A binder for this site on a polyketide cyclase from the Terrabacteria group faces a mixed chemical problem. Aromatic and methionine side chains offer a greasy surface to cover, but acidic residues lie close by, and these need water or a polar partner. The binder here is a 63-residue minibinder with two helices.

Target sequence: MSNELVIEAPEGLPFLDYSREFDAPVKALFRAYTDRELFEQWFGPEGMPLAVHRFDPQTGGGFRYVVQGPDQEWGFHGVYHEVRPDELIIQTYQFEQDPAGGVSLEFQRFEELPDGRSRISVHGISPSVASRDALDGMREGIKDDFDALEKVLARGIPVGA

Starting binder: DERVKRLERFMKRFRKKQERVYKRKVENAASEEDAKRIIKEAEKHFKRMKEFLEEKIRELLAQ

All structures and changes in binding described here are computed, and none is measured. Each step is compared with the baseline, the best design so far, and its mutations are kept only if they improve on it.

## Step 1: Position 48

Would p.Arg48Trp disrupt binding to the target? Yes, binding is predicted to weaken. Arg48, on the binder's second helix, forms a salt bridge with target Asp71. Tryptophan lies against target Pro70 and Asp71 but cannot pair with the charge, and the added packing probably fails to repay that loss. Arginine stays.

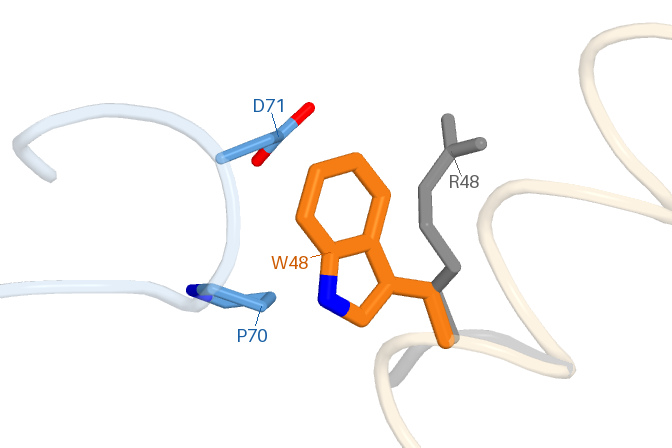
The p.Arg48Trp mutation beside target Pro70 and Asp71, with the old side chain gray, the new one orange and target residues blue. Throughout, dashed lines are the polar contacts of just the one model drawn; the discussion ignores those that don't recur across predictions.

## Step 2: Positions 24, 52 and 56

Does p.Arg24Pro + p.Phe52Met + p.Lys56Phe reduce the binder's hold? Yes, the predicted hold is far weaker, and the variant cannot be placed reliably on the target. In the baseline, binder Phe52 and Lys56 both meet target Met48, while Arg24 grazes target Ala100. Proline may distort the first helix, but the mutations share the result and all are dropped.

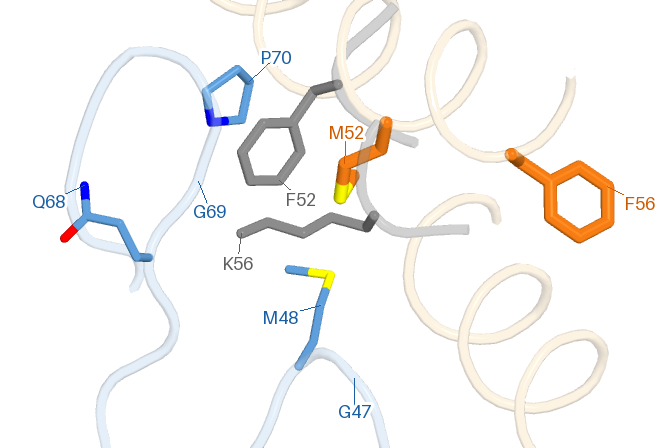
The p.Phe52Met + p.Lys56Phe mutations overlaid on the earlier design's pose, near target Met48, Gly69 and Pro70.

## Step 3: Position 6

Does p.Arg6Lys give the target a stronger partner? No, a weaker one is predicted. Arg6, on the binder's first helix, hydrogen-bonds to the backbone of target Trp42 and Gly44 and pairs with Asp145. Lysine loses these links, still touches target Asp144 and sits near the like charge of target Lys151. Lost bonding combined with repulsion may explain the result, and arginine remains.

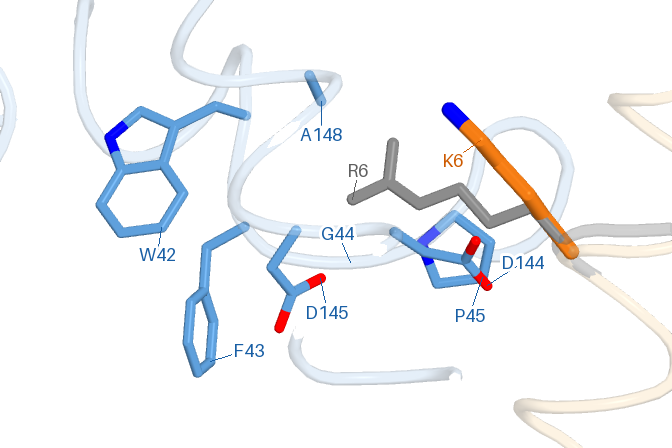
The p.Arg6Lys mutation among target Trp42, Gly44, Asp144 and Asp145.

## Step 4: Position 14

Would p.Phe14Ala disrupt binding? No, modelled binding looks undisturbed. From the first helix, binder Phe14 reaches the target's strand residues Trp74, Phe76 and Phe95, whereas alanine reaches only Trp74. The contacts do not explain why losing the ring costs so little. The baseline stands.

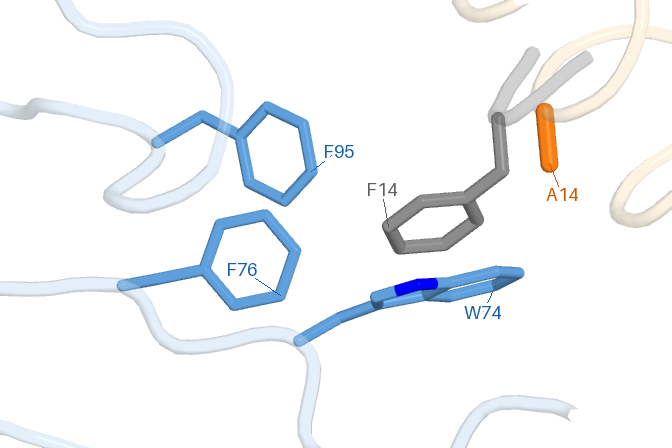
The p.Phe14Ala mutation facing target Trp74, Phe76 and Phe95.

## Step 5: Position 14 again

Does p.Phe14Met loosen the binder's hold? No, the predicted hold becomes firmer. Methionine meets target Trp74, Phe76 and Phe95, just as phenylalanine does. Its flexible chain may fit these rings better while filling space that alanine leaves empty. Other contacts shift too, with binder Phe10 now reaching target Trp74. Met14 enters the baseline.

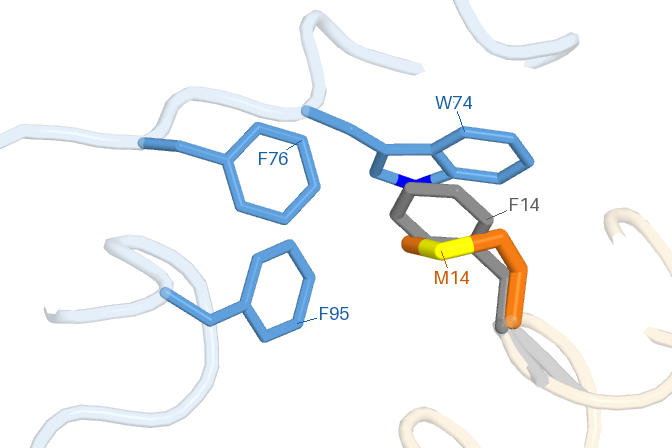
The p.Phe14Met mutation beside target Trp74, Phe76 and Phe95.

## Step 6: Position 52

Does p.Phe52Val make a stronger partner than the baseline? No, an equivalent one is predicted. Phe52, on the binder's second helix, covers target loop residues Met48, Gly69 and Pro70. Valine keeps only Pro70, which suggests that the ring's wider reach is dispensable. The mutation is not kept.

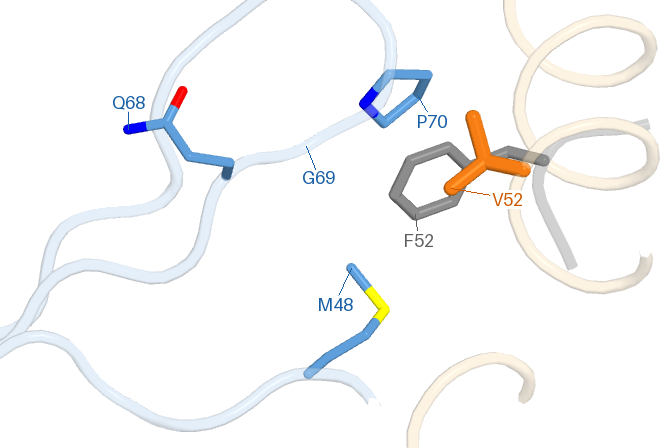
The p.Phe52Val mutation near target Met48, Gly69 and Pro70.

## Step 7: Position 17

Would p.Lys17Arg disrupt binding? No, computed binding is about the same. Either side chain extends from the binder's first helix to rest against target Phe95. Both are long and positively charged, so they plausibly do the same job. Lysine stays.

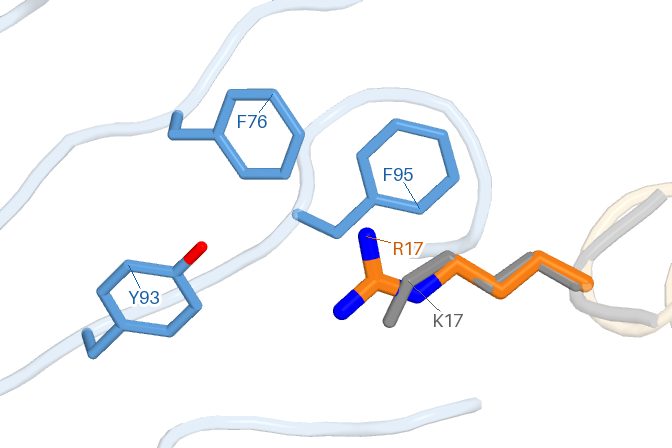
The p.Lys17Arg mutation with target Phe76, Tyr93 and Phe95.

## Step 8: Position 6 again

Does p.Arg6Asn reduce the hold on the target? No, the predicted hold is unaffected. Asparagine gives up arginine's salt bridges to target Glu46 and Asp145, and hydrogen-bonds to the target backbone at Glu46 instead of Trp42 and Gly44. Set beside lysine's result on an earlier baseline, this suggests that backbone bonding matters more here than positive charge. The binder keeps Arg6.

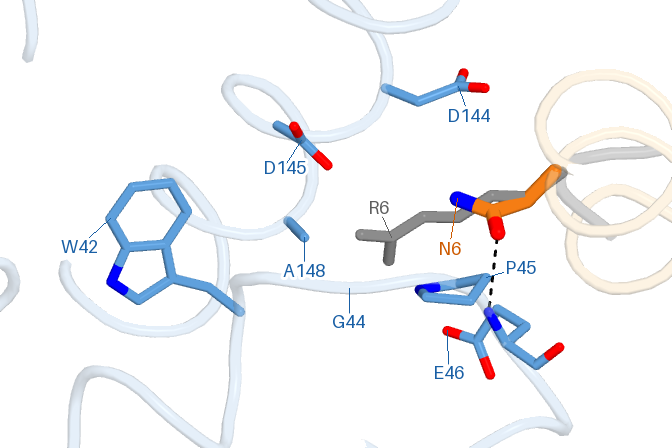
The p.Arg6Asn mutation near target Trp42, Gly44, Glu46 and Asp145.

## Step 9: Position 26

Does p.Val26Ala give the target a stronger partner? No, the modelled partner is equivalent. Neither residue at this first-helix position makes lasting contact with the target, so trimming it probably leaves the interface alone. The baseline is unchanged.

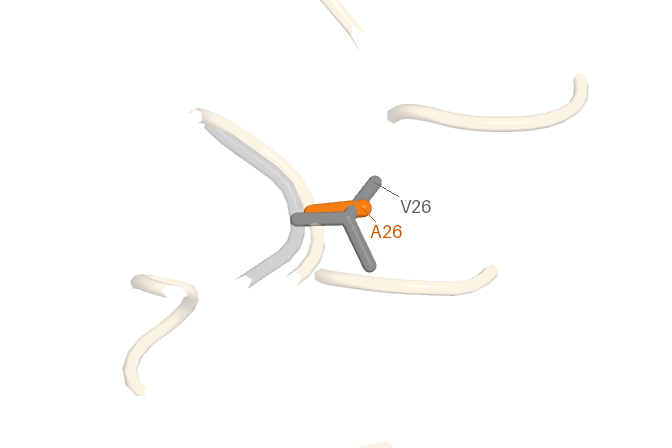
The p.Val26Ala mutation, with no target residue close enough to draw.

## Step 10: Position 18

Would p.Gln18Met disrupt binding? No, it is predicted to enhance binding. Gln18, on the binder's first helix, only brushes target Gln72, Trp74, Phe95 and Gln97. Methionine settles against Phe95, and a nonpolar chain likely suits that ring better than a polar amide does. Met18 joins Met14 in the baseline.

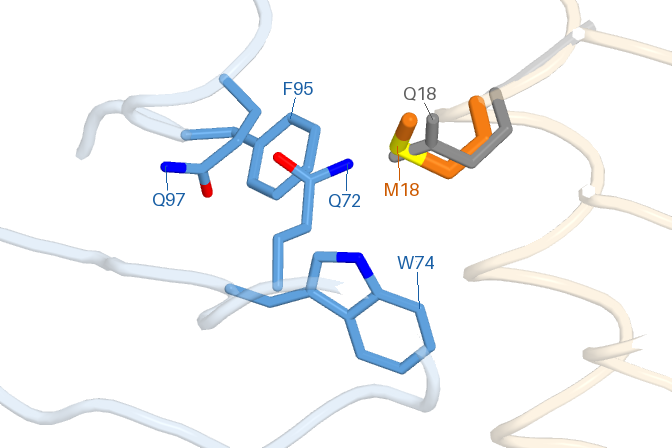
The p.Gln18Met mutation among target Gln72, Trp74, Phe95 and Gln97.

## Step 11: Position 45

Does p.His45Ser weaken the binder's hold? No, the computed hold is much the same. His45, on the binder's second helix, leans on target Asp71 and hydrogen-bonds to it. Serine loses the packing but preserves a hydrogen bond, which may be enough here. Histidine is retained.

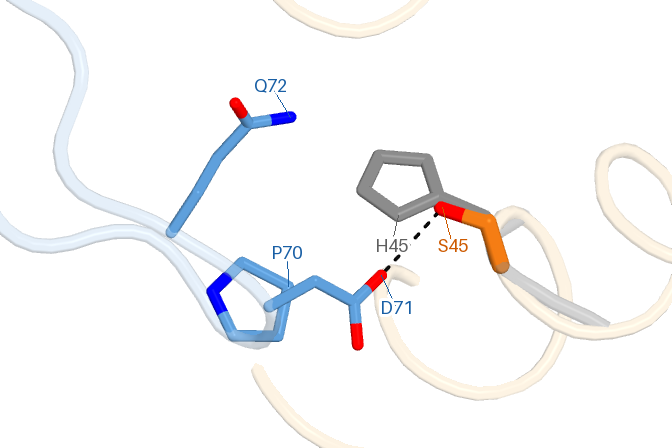
The p.His45Ser mutation beside target Pro70, Asp71 and Gln72.

## Step 12: Position 60

Does p.Leu60Glu make a stronger partner? No, a comparable one is predicted. Leu60, near the end of the binder's second helix, rests on target Glu46, while glutamate only skims target Gly47. Binder Arg6 gains a salt bridge to target Glu46, perhaps offsetting the loss. Leucine stays.

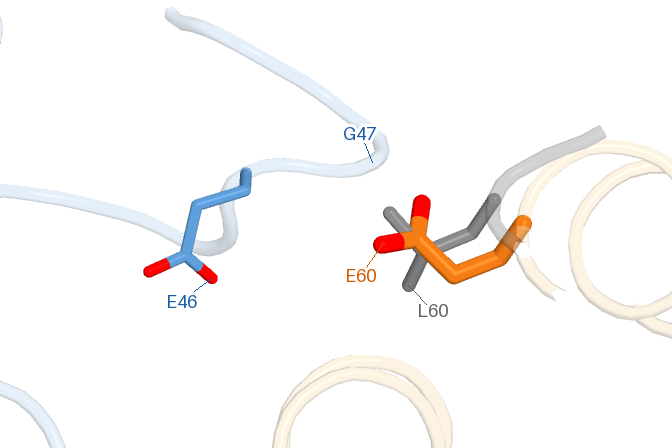
The p.Leu60Glu mutation near target Glu46 and Gly47.

## Step 13: Position 10

Would p.Phe10Trp disrupt binding? No, predicted binding looks undisturbed. Phe10, on the binder's first helix, sits against target Pro45, Met48 and Val67. Tryptophan exchanges the Met48 contact for target Trp74, apparently an even trade of nonpolar surfaces. Phenylalanine remains.

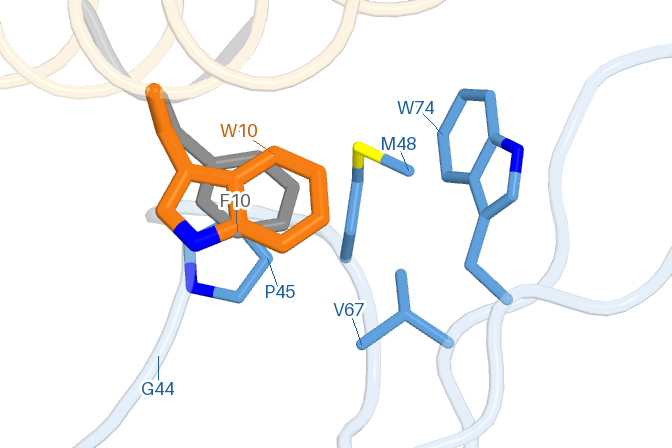
The p.Phe10Trp mutation with target Pro45, Met48, Val67 and Trp74.

## Step 14: Positions 13, 18 and 44

Does p.Arg13Ile + p.Met18Trp + p.Lys44Gly reduce the binder's hold? No, the modelled hold becomes firmer. Binder Ile13 packs against target Met138, which arginine only grazes in the baseline. Binder Trp18 keeps methionine's contact with target Phe95 and adds Trp74 and Gln97. Binder position 44 has no stable target contact before or after. Broader nonpolar packing is a plausible cause, though no single mutation can take the credit. All three are carried forward.

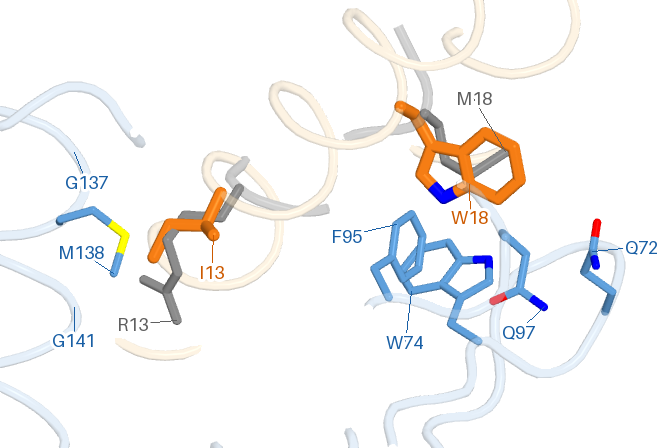
The p.Arg13Ile + p.Met18Trp mutations with target Trp74, Phe95, Gln97 and Met138.

## Step 15: Position 52 again

Does p.Phe52Leu give the target a stronger partner? No, the prediction is for an equivalent one. Leucine keeps the ring's contacts with target Gly69 and Pro70 but loses Met48 and Gln68. As with valine, a smaller nonpolar group beside Pro70 seems sufficient. The baseline stands.

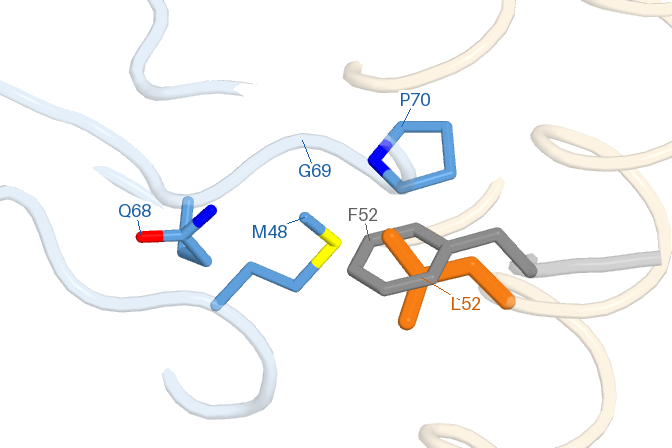
The p.Phe52Leu mutation beside target Met48, Gln68, Gly69 and Pro70.

## Step 16: Position 24

Would p.Arg24Met disrupt binding? No, binding is expected to stay about level. Binder Arg24 pairs with target Asp98 and lies against Ala100, while methionine merely brushes Ala100. That salt bridge appears to add little, so losing arginine is by itself an unlikely explanation for step 2. The mutation is set aside.

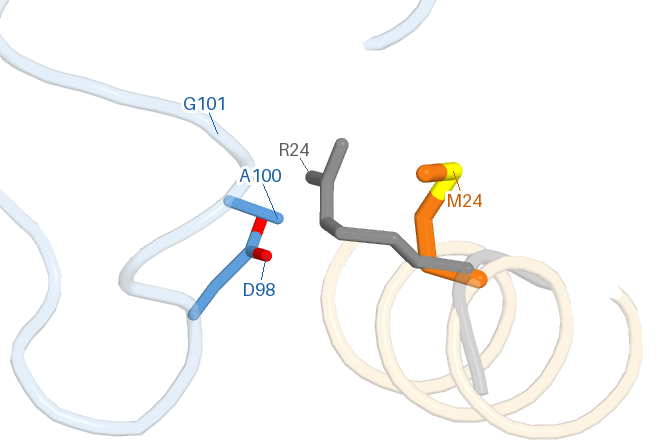
The p.Arg24Met mutation near target Asp98, Ala100 and Gly101.

## Step 17: Positions 18, 21 and 52

Does p.Trp18Met + p.Val21Ile + p.Phe52Leu loosen the hold? No, the predicted hold is essentially unaffected. Binder Met18 keeps target Phe95 but loses Trp74 and Gln97. Binder Ile21 adds target Gln97 to valine's contact with Asp98, and Leu52 again gives up target Met48 and Gln68. Gains may balance losses, or each effect may be small. None of these mutations is kept.

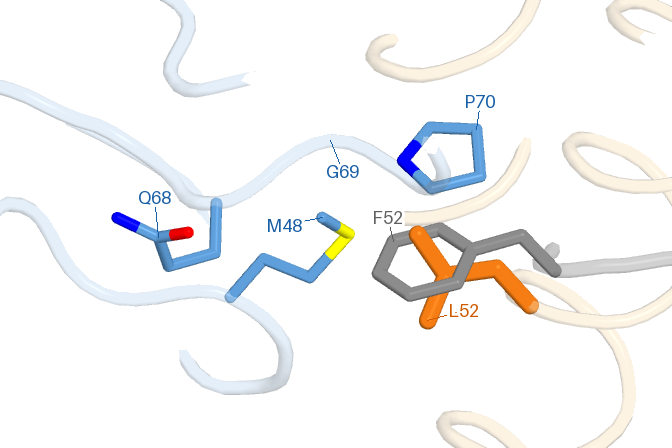
The p.Phe52Leu mutation from this combination, with target Met48, Gln68, Gly69 and Pro70.

## The resulting design

The best design is that of step 14, which is predicted to bind far better than the starting binder. It differs from the start by p.Arg13Ile + p.Phe14Met + p.Gln18Trp + p.Lys44Gly.

Final binder: DERVKRLERFMKIMRKKWERVYKRKVENAASEEDAKRIIKEAEGHFKRMKEFLEEKIRELLAQ

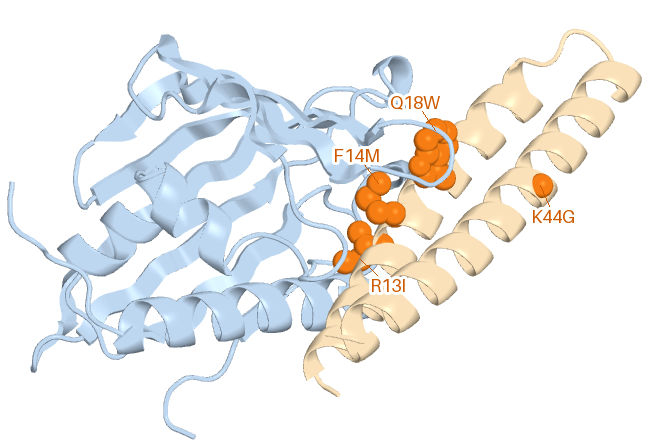
The whole final complex, with the target pale blue, the binder pale orange and side chains that differ from the start as orange spheres.

## What this target wants

The predictions favor a nonpolar face on the binder's first helix, laid against target Trp74, Phe76 and Phe95. The clearest preferences are for methionine over phenylalanine at binder position 14 and over glutamine at 18. Tryptophan at 18 and isoleucine at 13, the latter facing target Met138, are supported only as part of a combination. Binder position 10 accepts phenylalanine or tryptophan, and 52 accepts phenylalanine, leucine or valine beside target Pro70.

Around this core, the predictions favor a side chain at binder position 6 that hydrogen-bonds to the target backbone, as arginine and asparagine do, and arginine at 48 opposite target Asp71. They argue against lysine at 6, tryptophan at 48, and the combination of proline at 24, methionine at 52 and phenylalanine at 56, in which the proline within a helix is the likeliest liability.